The binder, an antibody Fv, covers an arginine-rich surface formed by a helix, the loop after it and the adjoining strands. Its target is a ribosomal L7Ae/L30e/S12e/Gadd45 family protein from Candidatus Stercoripulliclostridium, possibly one domain of it. All structures and outcomes here are computed; none comes from an experiment.

Target sequence: MKQSIIDLLSADKVIGLRQVNRGIGDDAIRCVLIAADTEERIRRELTALCRSRGVPVRFVPSKEELGKAVGIDVDCATVGILKVRSAVSANGLSTETK

Starting design: VH: EVQLVQSGAEVKKPGASVKVSCKASGYTFTDYYSYWVRQAPGQGLEWIGEIEPEDGITNFNEKFKSRATLTVDTSTSTAYLELSSLRSEDTAVYYCARNSGGDYWGQGTLVTVSS VL: DIQMTQSPSSLSASVGDRVTITCKASQNPGLVLAWFQQKPGKAPKGLIYSASNLYSGVPSRFSGSGSGTDFTLTISSLQPEDFATYYCQQVSADTRTFGQGTKVEIK

This is the structural model for those sequences.
């Protein structure tokens, strides 16, 4: 697994197709990881959704490898890396951050 | 605020190349694809291609794949489209765009190719 | 490739009319559809993403519907500022294609 993928997986994330789809709809996802051995229809549909919303896609070799990387006992087809939200101060003032 | 500011109009002869720049500001450049669209005078919109800014992975309309190059400079948050072997039918306004979290387009760059 | 065909190519309508524009994809290998408005001399502006979701700030008189290969943009009560050309756009895993456009002229 590439080091750039390992670095992404250290961030907050959502796991699985349902949670990833919801996160994309909520504009909460900065990047989606997709296992290359995911069923073609699912892989293509998720990729289309990401591209339509401008969300970068990264492929990992297998569902088994991705499942292990996120610490679950099962295969994992996809992971959504969460955006870092803008900070809101205790006084209710918002700040512009990445 | 999100802004995409493109380089100025170009006039080229057939066979030349053109390179259009698109400088982004107001967002984290590496979090979003940049994509390119053109519009010939009186015609519709035509997708050229797109680039993932962190790893440089590109995806092209097959029509342009042999002549178009997309690059980014992440240090300046700037995307580039280069189109080579220009023909008169390449005369168009060229747009850069980003459409996640909102709909944002550059102002367009007119490229005129005259024989 | 996925071809996107809009109907009609142009139309004339009066302020207050309901306007319906359709977009048909030649195939659907898992595509997502968007609608754009473009006024002369301006960049396009996104109206609808994922077939039916309005972008922020888009008036509620605009709506989108459809799935599969057949999609519709509706303007429930046409306003003078809606004079423009409208484009659908499909996005699939590997392509992005615009329809040919529909010019809406106000009588």
């Amino acid at each position: 697994m590439k080091q750039s993928i390992i670095d992404l997986l250290s961030a907050d994330k959502v796991i699985g197709l349902r949670q990833v789809n919801r996160g994309i709809g909520d504009d909460a996802i900065r990047c989606v990881l997709i296992a290359a051995d995911t069923e073609e229809r699912i892989r293509r549909e998720l990729t289309a959704l990401c591209r339509s919303r401008g969300v970068p896609v990264r492929f990992v070799p297998s569902k088994e490898e991705l499942g292990k990387a996120v610490g679950i006992d099962v295969d994992c087809a996809t992971v959504g890396i969460l955006k870092v939200r803008s900070a809101v101060s205790a006084n209710g003032l918002s700040t512009e951050t990445k | 605020e999100v802004q995409l500011v493109q380089s100025g109009a170009e006039v080229k002869k057939p066979g030349a190349s053109v390179k259009v720049s698109c400088k982004a500001s107001g967002y984290t450049f590496t979090d979003y694809y940049s994509y390119w669209v053109r519009q010939a005078p009186g015609q519709g919109l035509e997708w050229i291609g797109e680039i993932e800014p962190e790893d440089g992975i590109t995806n092209f309309n097959e029509k342009f794949k042999s002549r178009a190059t997309l690059t980014v400079d992440t240090s300046t948050s700037t995307a580039y489209l280069e189109l080579s072997s220009l023909r008169s039918e390449d005369t168009a306004v060229y747009y850069c765009a980003r459409n996640s979290g909102g709909d944002y387009w550059g102002q367009g760059t007119l490229v005129t190719v005259s024989s | 490739d996925i071809q996107m065909t809009q109907s009609p190519s142009s139309l004339s309508a009066s302020v207050g009319d309901r306007v319906t524009i359709t977009c048909k994809a030649s195939q659907n290998p898992g595509l997502v559809l968007a609608w754009f408005q473009q006024k002369p001399g301006k960049a396009p502006k996104g109206l609808i993403y994922s077939a039916s979701n309005l972008y922020s700030g888009v008036p509620s008189r605009f709506s989108g519907s459809g799935s599969g290969t057949d999609f519709t943009l509706t303007i429930s009560s046409l306003q003078p500022e809606d004079f423009a050309t409208y484009y659908c756009q499909q996005v699939s895993a590997d392509t992005r294609t615009f329809g040919q456009g529909t010019k809406v002229e106000i009588k």

Numbering runs sequentially along each chain, without an antibody scheme. Each mutant is built on and compared with the current lead, initially the starting design.

What happens with heavy-chain D31Q and light-chain S50N+D94S+R96F? The two aspartates form salt bridges with target R30 and R44, respectively. Light-chain S50 grazes target L49, and R96 hydrogen-bonds to the backbone of target R51.

Prediction: The set is predicted to be strongly deleterious. No reliable pose emerges, plausibly because two salt bridges disappear at once.

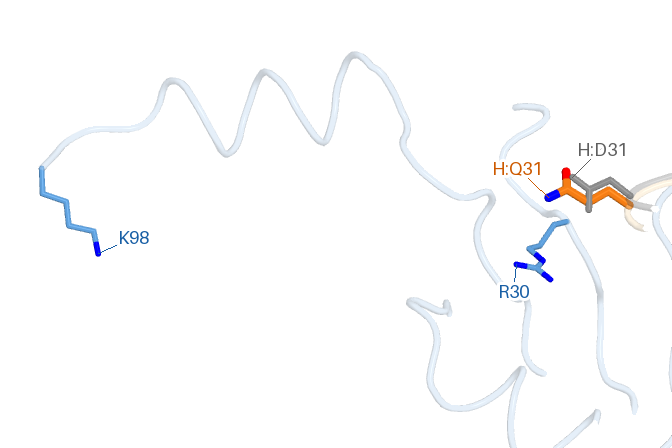
Heavy-chain D31Q near target R30 and K98, with the old side chain gray, the new one orange and target residues blue. The close-ups each come from a single predicted structure, whose polar contacts are dashed; the text goes by what most predictions agree on, which may be fewer bonds.

How does the design respond to heavy-chain Y33G with light-chain V91A? The tyrosine lies against target R51, G54, V55 and P56, and the valine against target R51 and S52.

Prediction: Affinity is expected to fall sharply. The model cannot place the binder with confidence; shrinking both side chains probably hollows out the center of the interface.

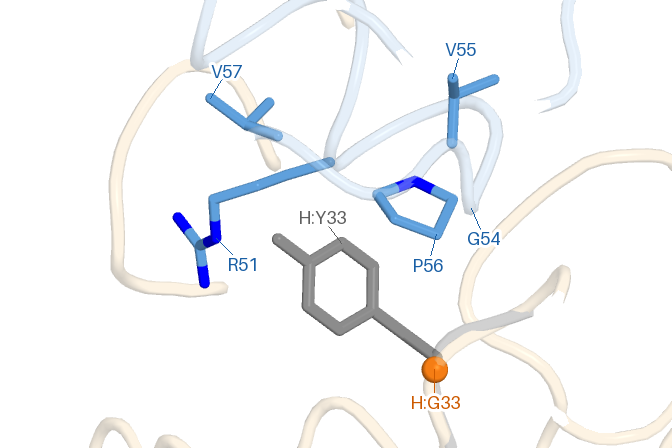
Heavy-chain Y33G, overlaid on the earlier pose, with target R51 and G54 to V57.

What follows from heavy-chain Y32K+N59H and light-chain V91I+R96S? Heavy-chain Y32 hydrogen-bonds to target K83, while N59 brushes target R51. Light-chain V91 packs against that arginine, and R96 bonds to its backbone despite their like charges.

Prediction: The combination is predicted to be neutral, so the lead stays. Heavy-chain K32 pairs with target D27 but sits near the positive K83. Heavy-chain H59 and light-chain I91 pack against target R51, while light-chain S96 gives up the backbone bond. Gains and losses may cancel.

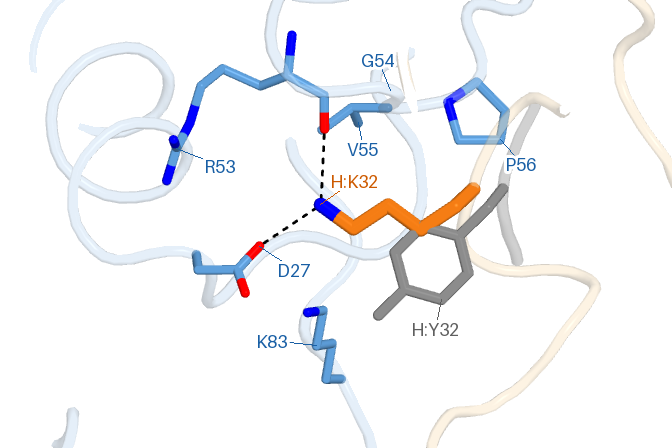
Heavy-chain Y32K among target D27, R53, G54 and K83.

What about heavy-chain D31S+G56L with light-chain V32S+T95S? Heavy-chain D31 pairs with target R30, and G56 has no steady partner. Light-chain V32 rests on target A48 and S52, and T95 bonds through its backbone to target R51.

Prediction: These mutations are predicted to weaken binding greatly. The pose shifts, and although light-chain S95 keeps its bond, the other two serines only skim the target. Losing both a charge pair and nonpolar packing is a likely cause.

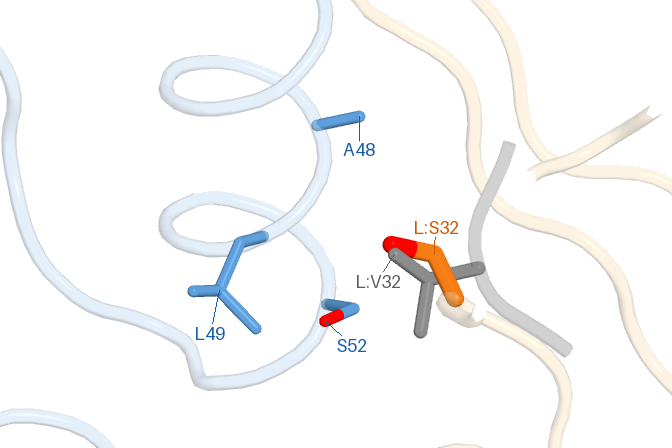
Light-chain V32S beside target A48, L49 and S52.

Where do heavy-chain E50D+N99G+S100G and light-chain V32I lead? Heavy-chain E50 pairs with target R51, N99 skims target R51 to G54, and S100 hydrogen-bonds to the backbone of target R53. Light-chain V32 contacts the target helix at A48 and S52.

Prediction: This mutant is expected to enhance affinity and becomes the current lead. Heavy-chain D50 keeps the salt bridge, and the glycines touch the target lightly. Light-chain I32 may cover the same helix residues more fully, though no single mutation can be credited.

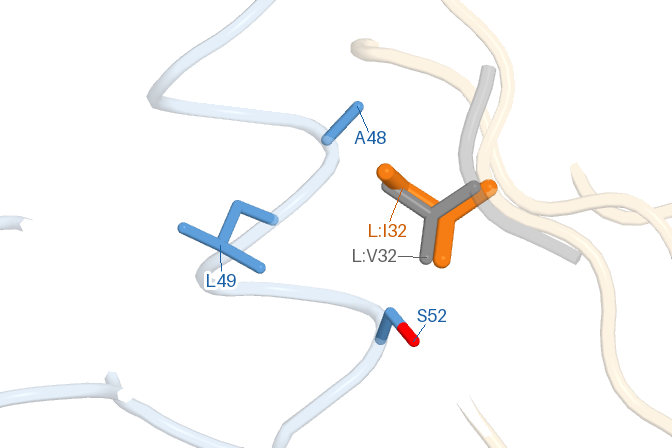
Light-chain V32I beside target A48, L49 and S52.

What comes of heavy-chain D31E+Y32V+Y33F? In this lead, D31 packs against target R30 and Y32 bonds to target K83. Y33 covers target R51, V55 and P56, with a backbone bond to G54.

Prediction: Binding is predicted to weaken. Heavy-chain E31 still meets target R30, but V32 cannot hydrogen-bond to target K83, and F33 keeps the backbone bond while losing packing on target V55 and P56. Both tyrosine hydroxyls may matter.

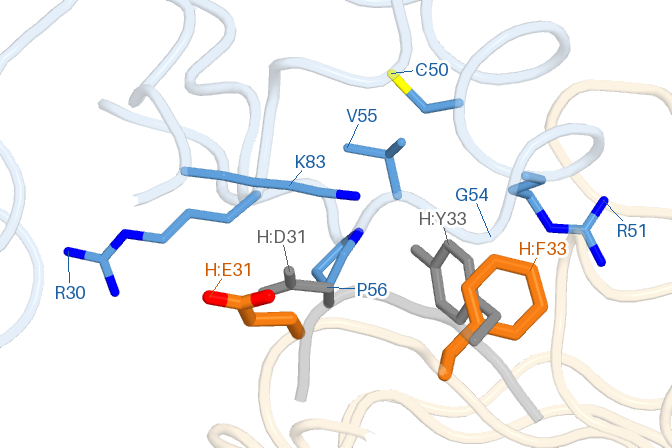
Heavy-chain Y33F and D31E with target R30, R51, G54, V55, P56 and K83.

How do heavy-chain P53Y and light-chain V91Y+S92W+T95D fare? The proline rests on target P56. All three light-chain residues meet target R51, V91 by packing and the others through backbone hydrogen bonds.

Prediction: A large loss of affinity is expected. No dependable pose results, perhaps because the added rings crowd a closely fitting site.

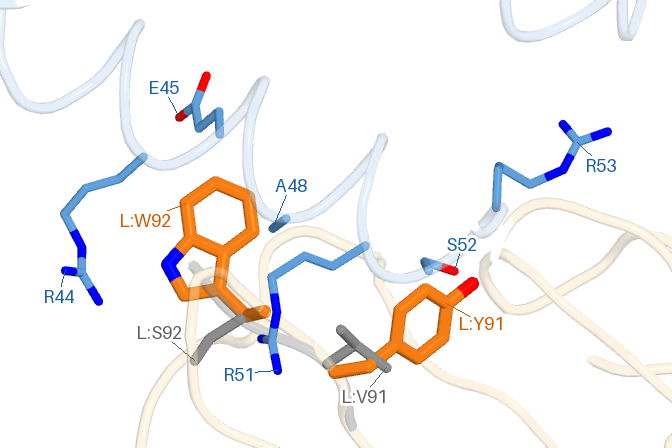
Light-chain S92W and V91Y, overlaid on the earlier pose, near target R44, A48, R51 and S52.

What is the effect of heavy-chain D31G+D50E+G99I with light-chain A93S? Heavy-chain D31 contacts target R30, D50 pairs with target R51, and G99 grazes target R53 and G54. Light-chain A93 sits against target R44 and T47.

Prediction: The group is predicted to be deleterious. Heavy-chain E50 and light-chain S93 preserve their contacts, and heavy-chain I99 packs on target R53. Heavy-chain G31 hardly reaches target R30, which may account for the decline.

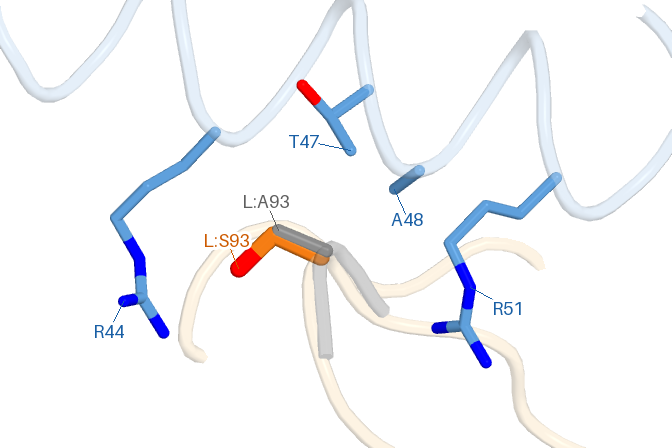
Light-chain A93S with target R44, T47, A48 and R51.

What if the mutations are heavy-chain Y32F+N59L+G100R and light-chain S92R? Heavy-chain Y32 bonds to target K83, N59 brushes target R51, and G100 skims target S52 to G54. The light-chain S92 backbone bonds to target R51.

Prediction: Much weaker binding is predicted, without a trustworthy pose. Two new arginines facing a positive surface could bring both repulsion and crowding.

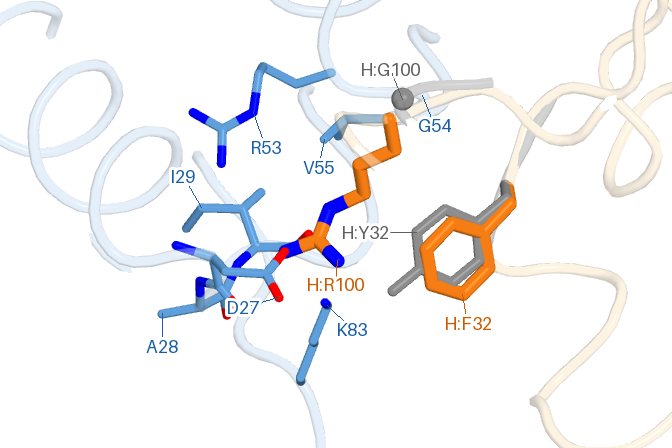
Heavy-chain G100R and Y32F, overlaid on the earlier pose, near target D27, R53, G54 and K83.

And heavy-chain Y32F+D55L+G99D with light-chain S92D? Heavy-chain D55 forms a salt bridge with target R58. Heavy-chain Y32 bonds to target K83, G99 lies near target R53, and light-chain S92 bonds to target R51.

Prediction: These changes are expected to reduce affinity markedly, and the binder's placement becomes uncertain. Even against a basic target, acids may be costly where there is little room for them or for water.

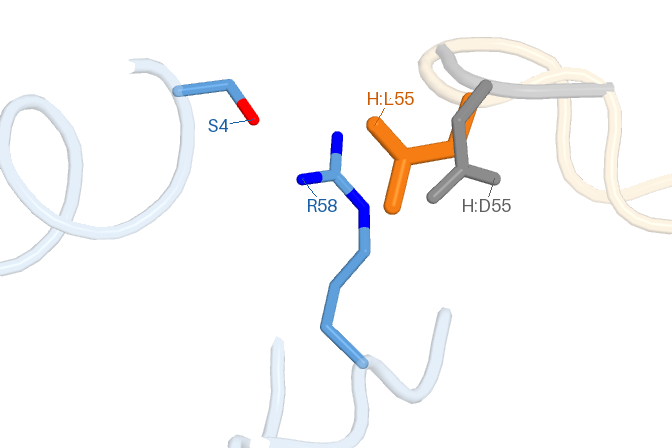
Heavy-chain D55L, overlaid on the earlier pose, with target S4 and R58.

What do heavy-chain D31E+Y32H and light-chain D94A do? The original residues pack against target R30, hydrogen-bond to target K83 and pair with target R44, respectively.

Prediction: The mutant is predicted to be highly deleterious. Heavy-chain E31 packs on target R30 and K83, but H32 makes only glancing contacts, and light-chain A94 loses target R44. Two lost polar links probably outweigh a new backbone bond between heavy-chain G100 and target R53.

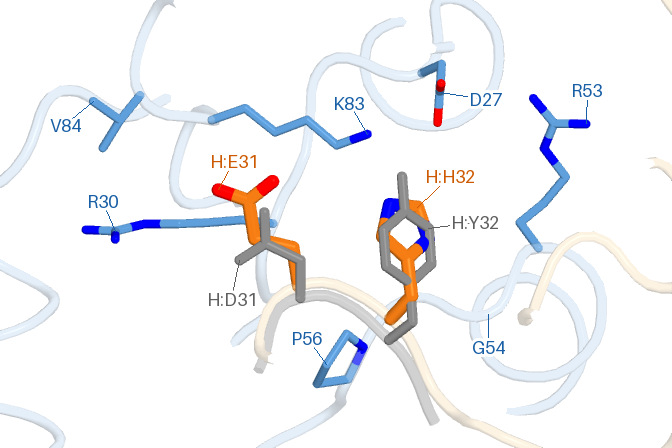
Heavy-chain D31E and Y32H near target D27, R30, R53 and K83.

How does the interface take heavy-chain D31W with light-chain I32G+A93L+D94E? Heavy-chain D31 meets target R30. Light-chain I32 covers target A48 and S52, A93 touches target R44 and T47, and D94 pairs with R44.

Prediction: Predicted binding weakens substantially. Heavy-chain W31 and light-chain L93 still pack, but light-chain G32 scarcely touches the helix. Light-chain E94 loses the salt bridge despite keeping the charge, suggesting that side-chain length matters here.

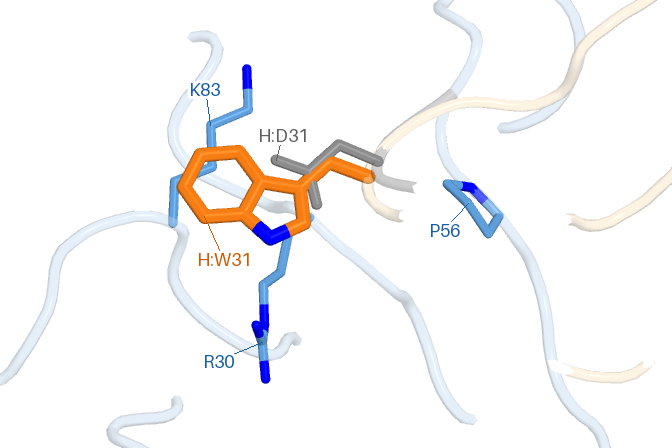
Heavy-chain D31W with target R30, P56 and K83.

What results from heavy-chain Y33R and light-chain I32F+Y49K+A93G? Heavy-chain Y33 spans target R51 and the following loop. Along the target helix, light-chain I32 meets A48 and S52, framework residue Y49 meets R53, and A93 meets R44 and T47.

Prediction: Affinity is expected to drop steeply, and no convincing pose appears. Replacing the tyrosines with positive residues beside target arginines probably turns packing into repulsion.

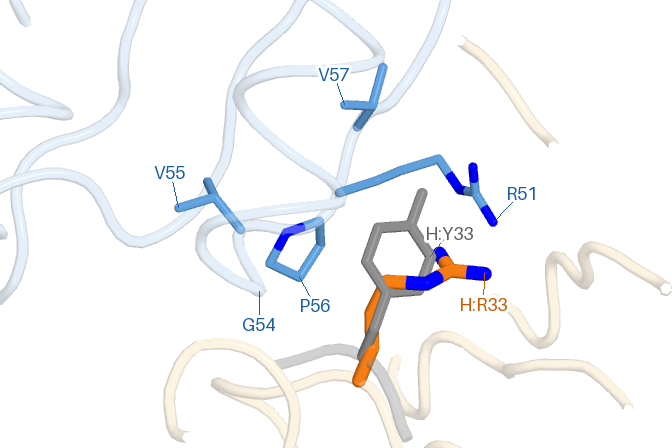
Heavy-chain Y33R, overlaid on the earlier pose, with target R51 and G54 to V57.

What does heavy-chain E52D bring alongside light-chain Y49R? The glutamate packs against target P56, and the tyrosine against target R53.

Prediction: The pair is predicted to weaken binding severely. The pose is unresolved, so contacts offer no explanation, but an arginine facing target R53 is the likelier problem.

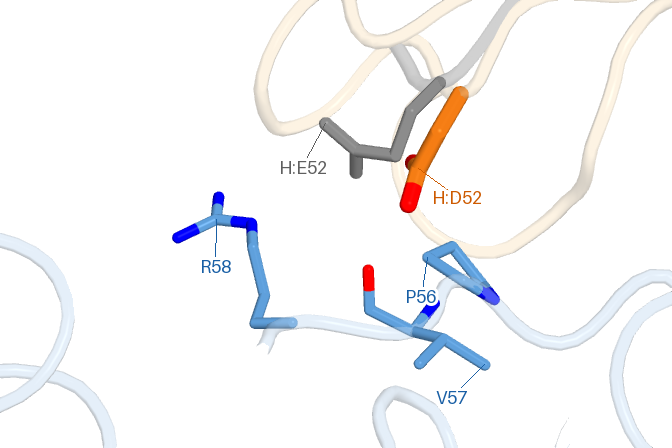
Heavy-chain E52D, overlaid on the earlier pose, with target P56, V57 and R58.

What is the outcome of heavy-chain G100D with light-chain G30L+V91W+A93E? The glycines lightly touch target S52 to G54 and target A48, respectively. Light-chain V91 packs on target R51 and S52, and A93 on target R44 and T47.

Prediction: A strongly deleterious effect is predicted, with no credible pose. Every replacement is larger, so crowding against the helix seems plausible.

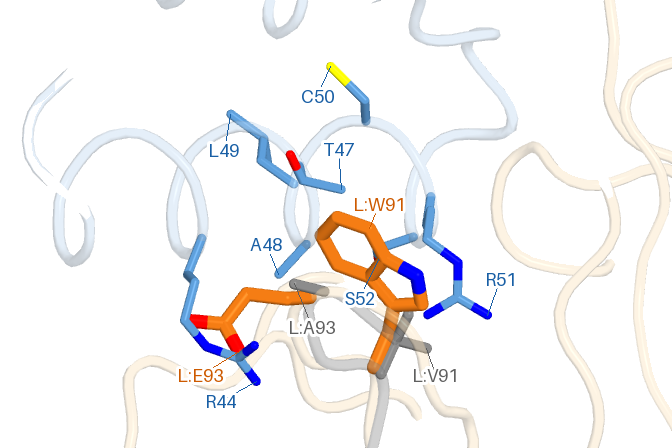
Light-chain V91W and A93E, overlaid on the earlier pose, along target R44 and T47 to S52.

How do heavy-chain E52D+D55F and light-chain G30D play out? Heavy-chain E52 rests on target P56, D55 pairs with target R58, and light-chain G30 grazes target A48.

Prediction: Together they are predicted to strengthen binding, and this mutant becomes the current lead. Heavy-chain F55 packs on target R58 and reaches S4, I5 and L8 on another helix. Heavy-chain D52 and E54 now pair with target R58, and E54 also with target R30. Light-chain D30 pairs with target R41, although the like-charged E45 is close.

The ring may add nonpolar contact while neighboring acids take over the salt bridge. The earlier mutants carrying heavy-chain D55L or E52D had different accompanying changes, so individual effects remain uncertain.

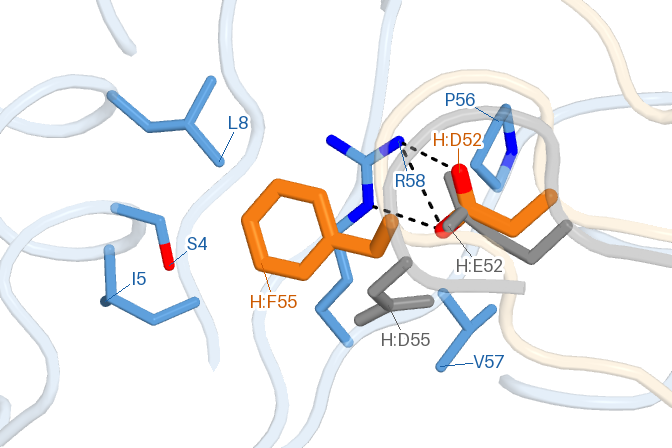
Heavy-chain D55F and E52D with target S4, I5, L8, P56 and R58.

What happens with heavy-chain Y32R+G100P and light-chain P29Y? Heavy-chain Y32 bonds to target K83, G100 skims target S52 to G54, and light-chain P29 brushes target R44.

Prediction: The trio is expected to reduce affinity. Heavy-chain R32 pairs with target D27, P100 packs on target S52, and light-chain Y29 hydrogen-bonds to target R44. These gains do not explain the result; repulsion from target K83 or a proline-stiffened loop might offset them.

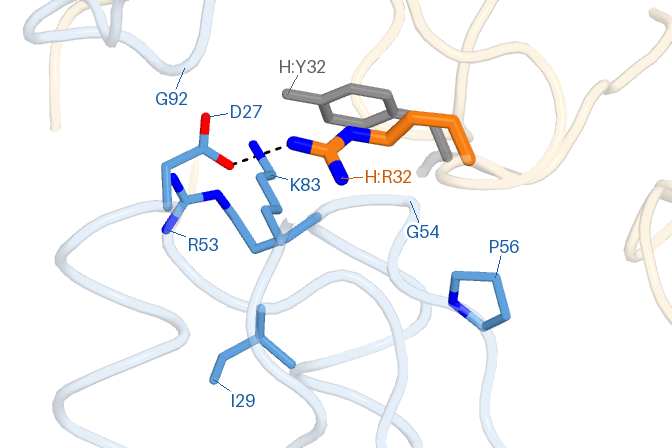
Heavy-chain Y32R near target D27, R53, G54 and K83.

What about heavy-chain S34M+D50E? S34 has no steady target contact, and D50 pairs with target R51.

Prediction: The pair is predicted to be beneficial and becomes the current lead. Heavy-chain E50 keeps the salt bridge, M34 stays clear of the target, and D52 gains packing on target P56. The contacts explain little. Since D50E also appeared in a poorer mutant and its reverse in a better one, methionine may help by supporting the loop from within.

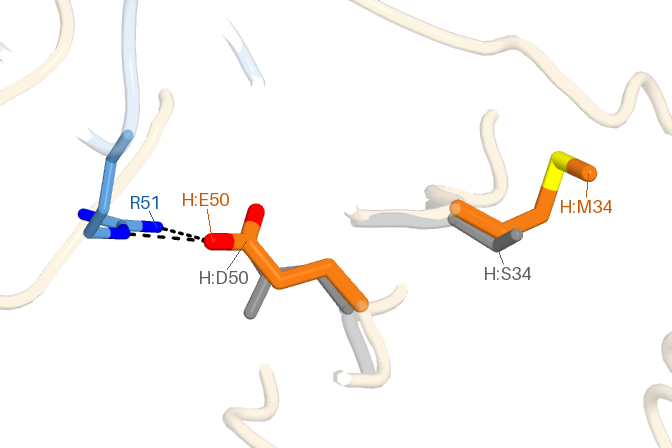
Heavy-chain D50E and S34M with target R51.

This last lead is the best overall, with a confidently modelled interface and much stronger predicted binding than the starting design. It carries heavy-chain S34M+E52D+D55F+N99G+S100G and light-chain G30D+V32I.

Final design: VH: EVQLVQSGAEVKKPGASVKVSCKASGYTFTDYYMYWVRQAPGQGLEWIGEIDPEFGITNFNEKFKSRATLTVDTSTSTAYLELSSLRSEDTAVYYCARGGGGDYWGQGTLVTVSS VL: DIQMTQSPSSLSASVGDRVTITCKASQNPDLILAWFQQKPGKAPKGLIYSASNLYSGVPSRFSGSGSGTDFTLTISSLQPEDFATYYCQQVSADTRTFGQGTKVEIK

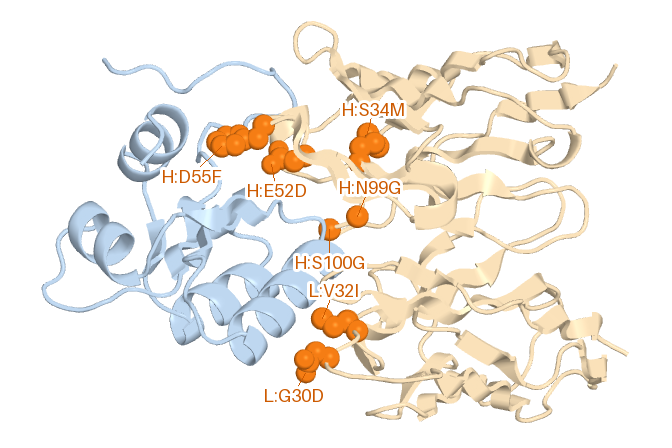
The final complex, with the target pale blue, the binder pale orange and side chains that differ from the start as orange spheres.

The predictions favor well-placed acids facing the target's arginines: heavy-chain D31 and E54 for R30, either acid at heavy-chain 50 for R51, heavy-chain D52 and E54 for R58, and light-chain D94 for R44. Target R51 is the hub, also held by the backbone of light-chain S92 and T95.

For packing, they favor heavy-chain Y33 over the target loop, Y32 toward target K83, and F55 on the patch around target I5 and L8. The main target helix suits light-chain Y49 against R53 and branched nonpolar residues at light-chain 32 and 91, with small residues nearby at light-chain 92 and 93 and heavy-chain 99 and 100.

They disfavor new positive charges facing target arginines, large rings at light-chain 91 and 92, stripping back the central packing residues, and replacing heavy-chain D31 or light-chain D94. Because every mutant combines several mutations, these preferences are inferences from recurring patterns.